Interviewer: The target is an ECF-subfamily RNA polymerase sigma-70 factor from Lentzea: MEEFSVVYRECYPRVLAYAASHAGSRLAEDITSETFTIAWRKSGQMPSNALPWLLGIARNLVRAAHRQTTTYELTDFPADDDFAVIELRAALSSLSEADQEVLTLIAWHGLAAAEAAQVLGCTTATFFVRLHRARRRLQAALWTPKFDSARESWKTS

The starting nanobody is: QVQLQESGGGLVQAGGSLRLSCAASGTLVSKNPMGWYRQAPGKQREWVAMILIAGSTIWADFVKGRFTISRDNAKNTVFLQMNSLKPEDTAVYYCNRRTADQDDDAVPWGKGTQVTVSS

Predicted complex (target, then binder):
Amino acid sequence: MEEFSVVYRECYPRVLAYAASHAGSRLAEDITSETFTIAWRKSGQMPSNALPWLLGIARNLVRAAHRQTTTYELTDFPADDDFAVIELRAALSSLSEADQEVLTLIAWHGLAAAEAAQVLGCTTATFFVRLHRARRRLQAALWTPKFDSARESWKTS
Amino acid sequence: QVQLQESGGGLVQAGGSLRLSCAASGTLVSKNPMGWYRQAPGKQREWVAMILIAGSTIWADFVKGRFTISRDNAKNTVFLQMNSLKPEDTAVYYCNRRTADQDDDAVPWGKGTQVTVSS
């Protein structure tokens, strides 16, 4: 009882940030609250490192409620942001859902590789293979996006 | 064994309303997140709305206030009230229990109920 309250207070911001990143701000609080409702009902199964377990619950809710149905329709956003951020978002959005998830678990949610593997339900070794592959594909997407660069080379004399 | 039976579909003119029902057995709708999904011919099945254990509801962006999910715990039944229907809403509608404990295939899909919206 007291242990769950500590976990709730410490992990709530992390679960909320995850839900907002993957399901959007409109759904984030409801997904977070539901994650902890499920976790409380299953508190006898809570591991000592609760965060990856909680994020696994949140991931399944996100998958059940909000899949990649709007990813391409949301690529047209007005740009006040830094050019590098806009280009990174475009490149990331061009990757598979699986590759995006692997990258964001590390980069946005601050998980260690073993923790991210637990969220995804795979081994740490498998996670490293997926992470390496996802990083390579992201780098390729960043280096190939500019048809304008190819056209500019044709304009030189 | 969990069984979910959808009903209440039919033919309706654009702008009309329908109320879908999902009778559950082998699971309690009060103790699991319950969702409505739809599949139009040639398209992937997509999420419509979900009612959470505590009773709050969430919905996909395309719903835009037109659909309301609810439940009656005494009847172990989930409902989808669909208003301002559009031809684009034509699909087979399914309910399902999707929880943190489930893979995509954990609860079998039912037959669904056909909704057809004429212009």

Designer: All structures and effects on binding described here are computed predictions, not laboratory measurements.

Interviewer: Numbering each chain sequentially, what does A100L in the binder's CDR3 do?

Designer: The calculation strongly disfavors it. Ala100 only grazes target Ile38, Ile57 and Asn60, and the leucine mutant has no reliable pose, so contacts cannot explain the loss. The starting design remains the reference, our best so far.

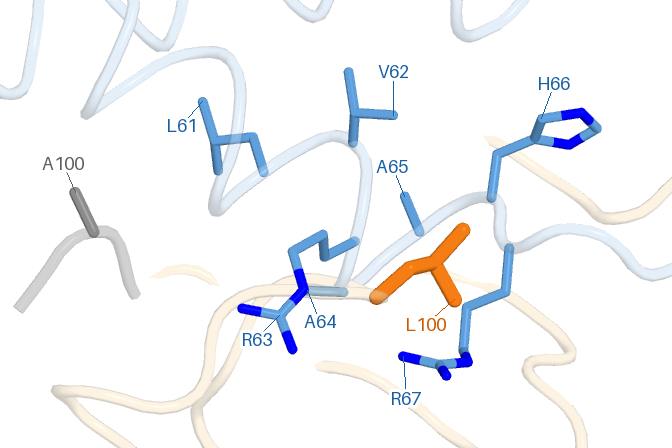
A100L overlaid on the reference pose, with the old side chain gray, the new one orange and target Leu61 to Arg67 blue. Only one of the repeated predictions is pictured each time, with dashes for its possible hydrogen bonds; a bond that most other predictions lack is treated as absent in the text.

Interviewer: What about R98I, in the same loop?

Designer: That substitution is favored and joins the reference. Isoleucine rests against target Ala64 as arginine did, while binder Ala100 gains packing with target Leu61 and binder Asp104 pairs with target Lys42. A compact, nonpolar side chain may help the loop settle against this helix.

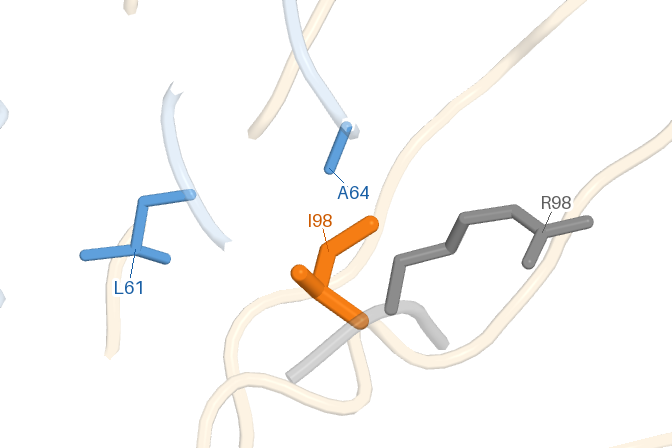
R98I with target Leu61 and Ala64.

Interviewer: And T57K with W59K, in CDR2?

Designer: The pair is disfavored. Thr57 brushes target Asp30, whereas Lys57 finds no lasting partner. Position 59 keeps its backbone hydrogen bond to target Arg26. Positive charge near that arginine may be unwelcome, but neither substitution is isolated.

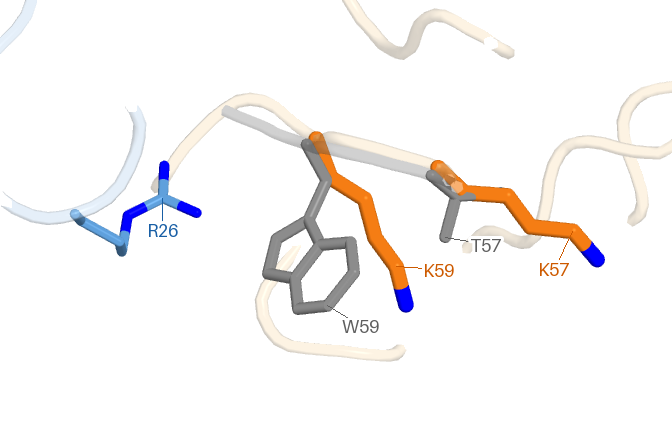
T57K and W59K with target Arg26.

Interviewer: How do D101W and D104W fare in CDR3?

Designer: They are heavily disfavored. Both aspartates form salt bridges with target Lys42. Instead, Trp101 lies against target Trp53 and Ile57, and Trp104 against target Arg63 and Arg67. That packing apparently fails to make up for the lost charge pairs.

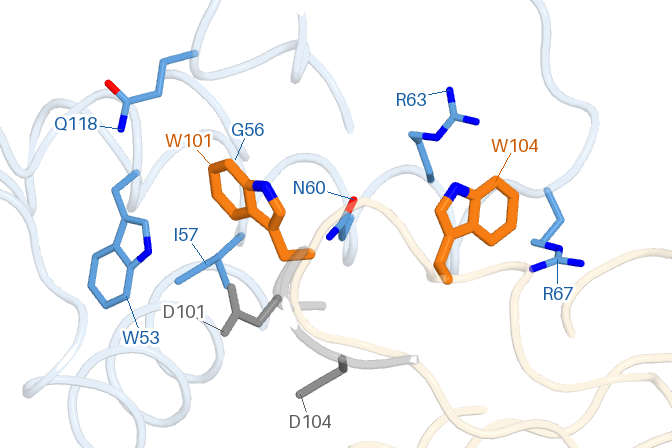
D101W and D104W with target Trp53, Ile57, Arg63 and Arg67.

Interviewer: What happens with W59Y plus Q102D?

Designer: The calculation disfavors this mutant by a wide margin. In the reference, Trp59 bonds through its backbone to target Arg26, and Gln102 in CDR3 skims target Asn60, Gln118, Val119 and Gly121. The mutant cannot be placed with confidence, leaving the cause open.

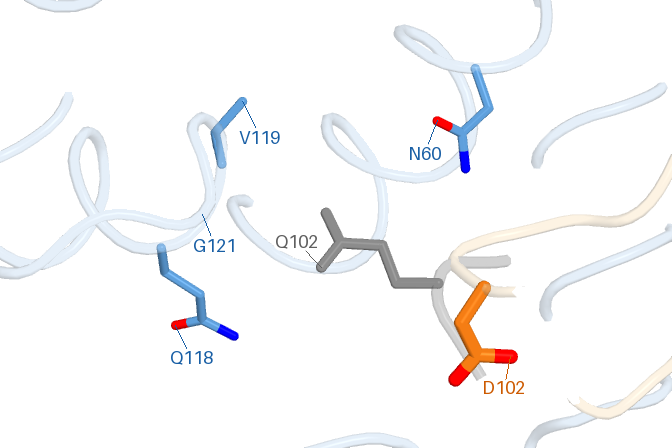
Q102D with target Asn60, Gln118, Val119 and Gly121.

Interviewer: And Q102R alone?

Designer: It is also strongly disfavored, with no dependable pose. Glutamine's faint contacts don't explain so large an effect, though the position may tolerate charge poorly.

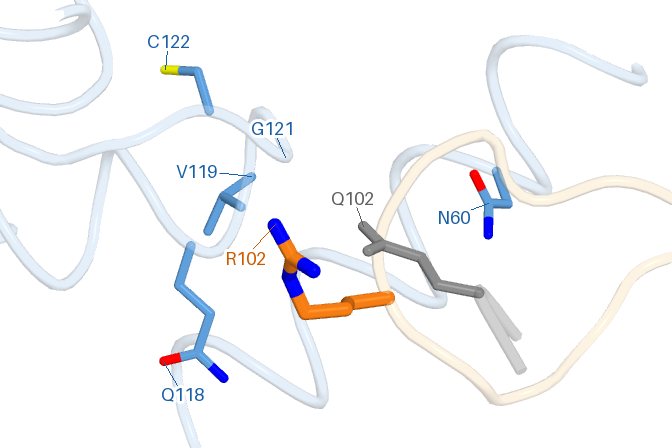
Q102R with target Asn60, Gln118, Val119, Gly121 and Cys122.

Interviewer: What about K31R in CDR1, together with W59R?

Designer: That combination is sharply disfavored. Lys31 already sits near the like charge of target Arg41, and Arg31 stays there while adding packing. Arg59 retains the backbone bond to target Arg26. Each new arginine thus neighbors a target arginine, so repulsion is plausible.

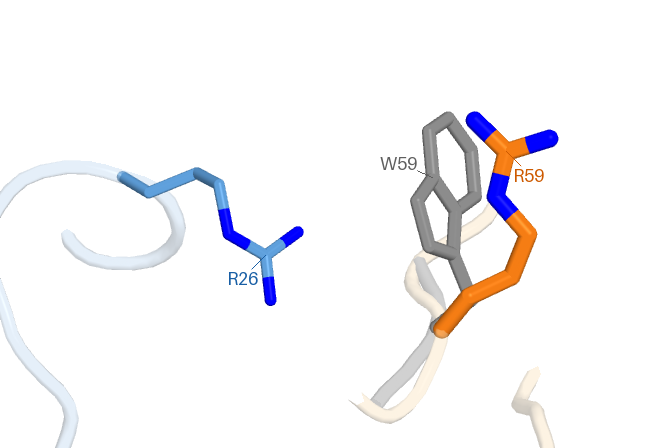
W59R with target Arg26.

Interviewer: What does D101P do?

Designer: Proline here is strongly disfavored. Asp101 packs and forms a salt bridge with target Lys42, while the mutant has no trustworthy placement. Proline removes the charge and restricts the backbone, and either could unsettle CDR3.

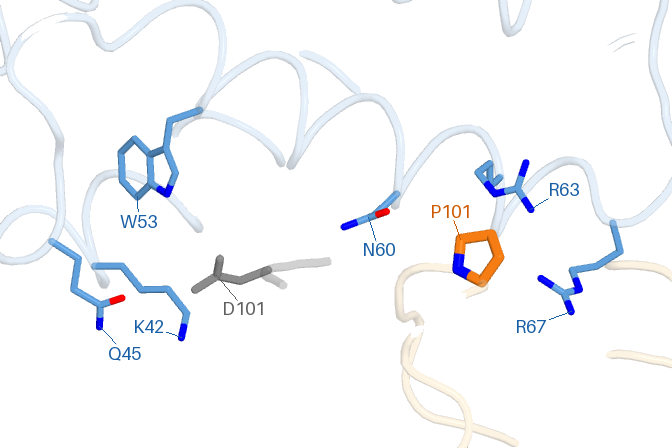
D101P overlaid on the reference pose, with target Lys42, Gln45, Trp53 and Asn60.

Interviewer: How about A100F with Q102F?

Designer: The calculation favors them, and both enter the reference alongside Ile98. Ala100 offered a backbone bond to target Asn60 and packing with Leu61; Phe100 nestles against target Ile38, Ile57, Asn60 and Leu61. Where Gln102 made only glancing contact, Phe102 meets target Ile38, Lys42, Trp53 and Ile57.

Binder Pro33 also gains contact with target Leu61, and binder Thr99 a backbone bond to target Asn60. The rings seem to cover a largely hydrophobic patch well enough to outweigh losing both salt bridges to target Lys42, though the credit belongs to the pair.

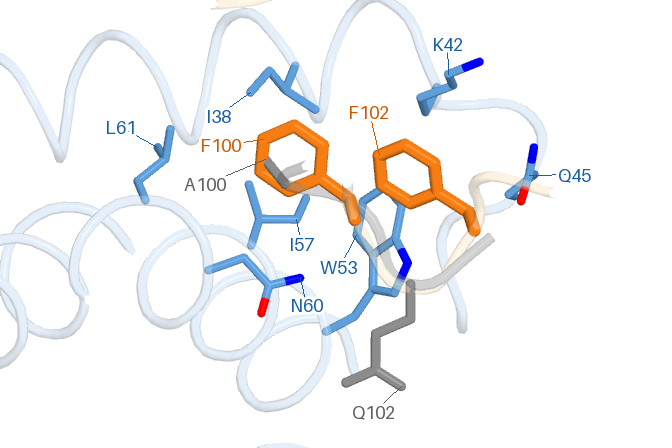
A100F and Q102F with target Ile38, Lys42, Trp53, Ile57, Asn60 and Leu61.

Interviewer: What if W59Y is combined with F100A?

Designer: The mutant is heavily disfavored. No convincing pose emerges, so the fate of the backbone bond to target Arg26 is unknown. Removing Phe100 from the hydrophobic patch is a plausible cause, but Tyr59 may contribute.

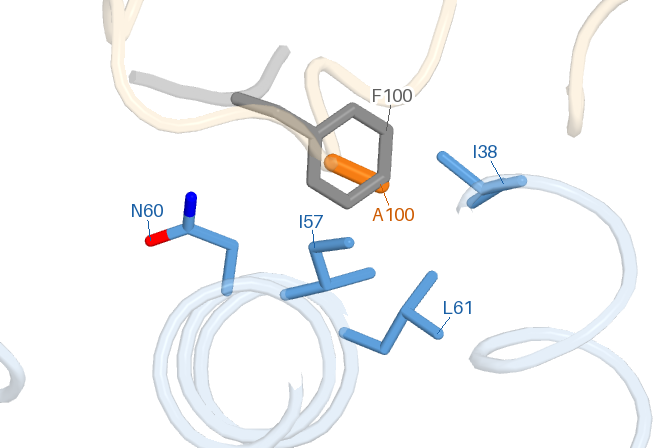
F100A with target Ile38, Ile57, Asn60 and Leu61.

Interviewer: And S56R in CDR2, with F100K?

Designer: Together they are disfavored. Arg56 turns serine's marginal contact with target Asp30 into a salt bridge. Lys100, however, trades the ring's packing for contact with target Lys42 and a backbone bond to Asn60. Binder Thr99 loses its own bond, and Phe102 parts from target Ile38 and Lys42. The new charge pair probably cannot offset the disturbed CDR3.

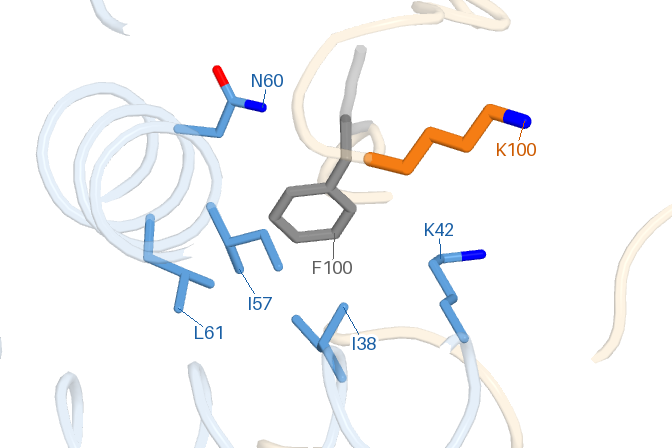
F100K with target Ile38, Lys42, Ile57, Asn60 and Leu61.

Interviewer: What does L52P do in CDR2?

Designer: The calculation strongly disfavors it. Leu52 lies across target Asp30 and Glu34, but proline reaches only Glu34. The pose shifts, and the binder's framework Tyr37 stops packing against target Ala64, suggesting that the disruption spreads beyond the loop.

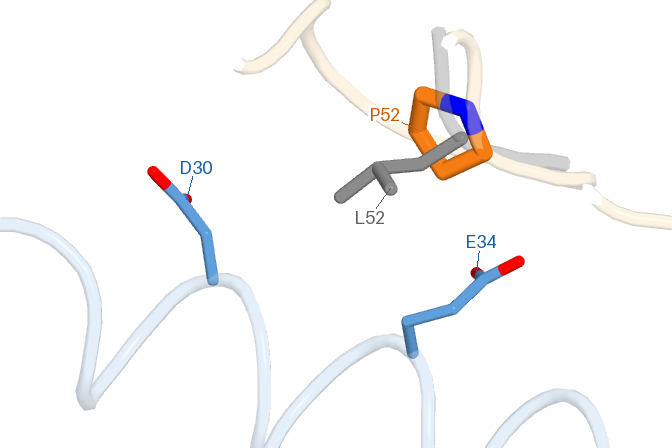
L52P with target Asp30 and Glu34.

Interviewer: And L52W?

Designer: Tryptophan is greatly disfavored too. It keeps leucine's partners and adds target Ile31 and Leu61, while binder Pro33 gains target Ile38. These contacts don't explain the result, though the site may suit leucine's size and shape better.

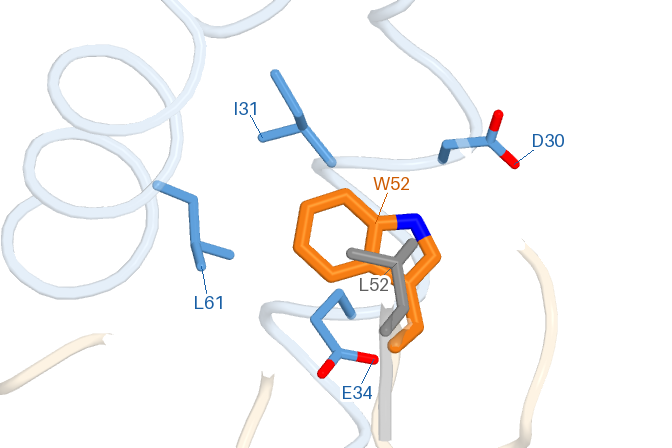
L52W with target Asp30, Ile31, Glu34 and Leu61.

Interviewer: What comes of I98R with F100A?

Designer: Restoring those starting residues is strongly disfavored. The binder moves: Arg98 meets target Ala140 and Trp143 instead of Ala64, and Ala100 meets target Arg137 instead of the hydrophobic patch. CDR1 loses its contacts with target Arg41 and Leu61. Phe102 apparently cannot hold the reference pose without them.

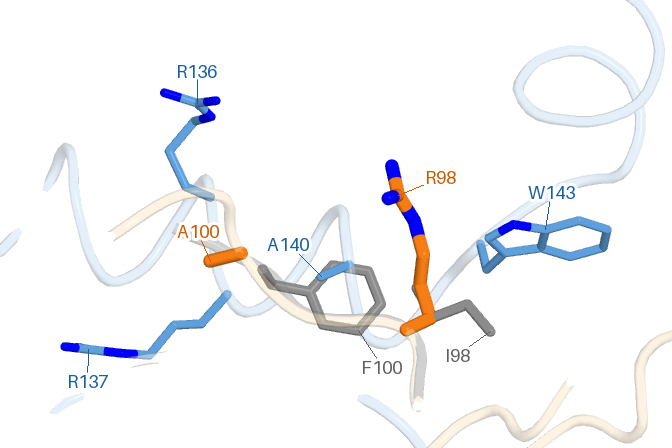
I98R and F100A, with the old binder overlaid on the new pose beside target Arg136, Arg137, Ala140 and Trp143.

Interviewer: How does M50G fare in CDR2?

Designer: It is disfavored by a large margin. Met50 covers target Ala64 and Ala65, and the glycine mutant has no reliable pose. Deleting the side chain probably leaves those small nonpolar residues uncovered and may loosen the binder's backbone.

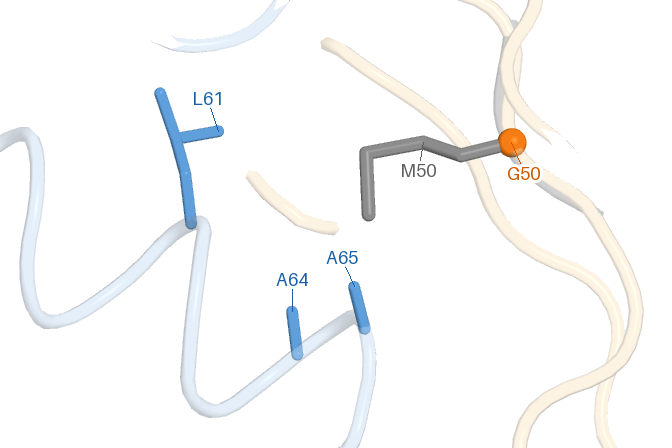
M50G overlaid on the reference pose, with target Leu61, Ala64 and Ala65.

Interviewer: What about K31R with F102L?

Designer: The calculation sharply disfavors the pair. Arg31 stays near the positive charge of target Arg41 but loses lysine's packing there. Leu102 keeps target Lys42 and Trp53 while giving up Ile38 and Ile57. Leucine may be too small to span the patch, although K31R could share the blame.

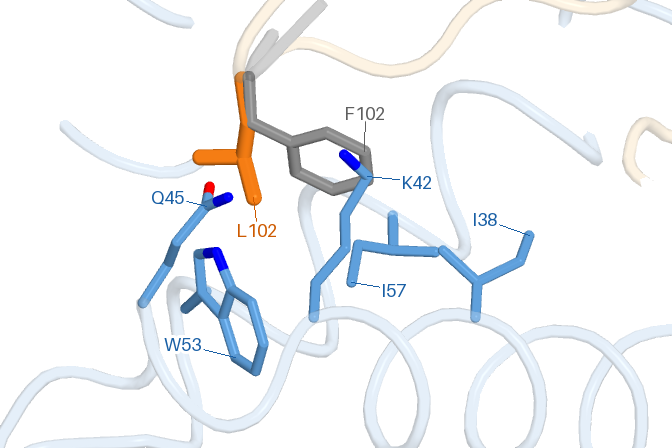
F102L with target Ile38, Lys42, Gln45, Trp53 and Ile57.

Interviewer: And T99E in CDR3?

Designer: Glutamate is disfavored. Threonine's backbone bond to target Asn60 dwindles to a light touch. Binder Asp101 regains its salt bridge with target Lys42, but binder Lys31, Phe100 and Phe102 lose packing with target Arg41, Ile57 and Ile38, respectively. Threonine may therefore help position the loop and its rings.

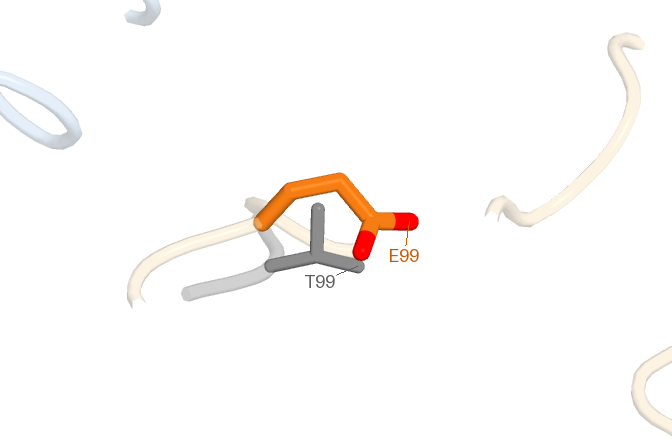
T99E, with no target residue near enough to be drawn.

Interviewer: What happens with L52N and F102Y?

Designer: This mutant is heavily disfavored. Leu52 packed against target Asp30 and Glu34, and Phe102 against the hydrophobic patch, but their replacements cannot be placed reliably. Both add polarity at packing positions, which may be costly, though their effects cannot be separated.

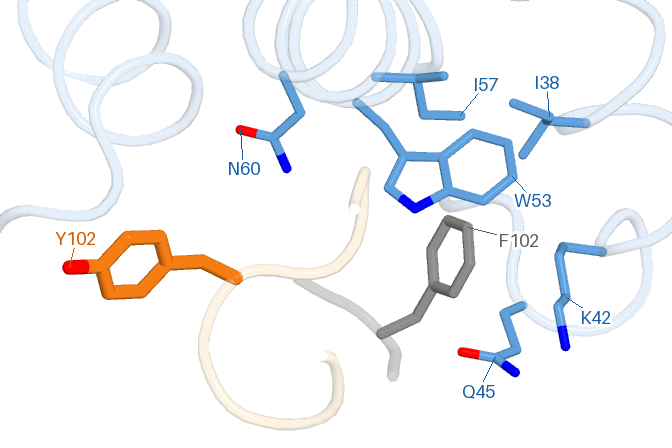
F102Y overlaid on the reference pose, with target Ile38, Lys42, Trp53 and Ile57.

Interviewer: Which design comes out best overall?

Designer: The one carrying R98I, A100F and Q102F. The calculation strongly favors it over the start, and its predicted interface is moderately confident.

Its sequence is: QVQLQESGGGLVQAGGSLRLSCAASGTLVSKNPMGWYRQAPGKQREWVAMILIAGSTIWADFVKGRFTISRDNAKNTVFLQMNSLKPEDTAVYYCNRITFDFDDDAVPWGKGTQVTVSS

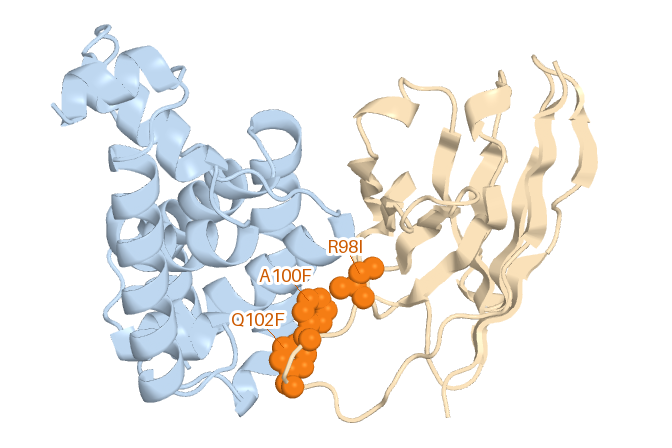
The final complex, with the target pale blue, the binder pale orange and side chains that differ from the start as orange spheres.

Interviewer: So what does this target want from a binder?

Designer: The predictions favor nonpolar CDR3 side chains against its helices: Ile98 on target Ala64, and Phe100 with Phe102 across target Ile38, Trp53, Ile57 and Leu61. Binder Thr99 adds a backbone bond to target Asn60.

In CDR2, they favor keeping the medium-sized hydrophobic Met50 and Leu52. Binder Ile53 and Trp59 supply backbone bonds to target Glu34 and Arg26. From the framework, Tyr37 and Trp47 pack around target Ala64 to His66, and Asp61 pairs with target Arg26 and Arg67, though no mutant probes those framework positions.

They argue against glycine at binder position 50, proline or tryptophan at 52, proline at 101, and charge at 99 or 102. Extra contacts or salt bridges are not enough in themselves, especially when they come at the expense of the aromatic packing.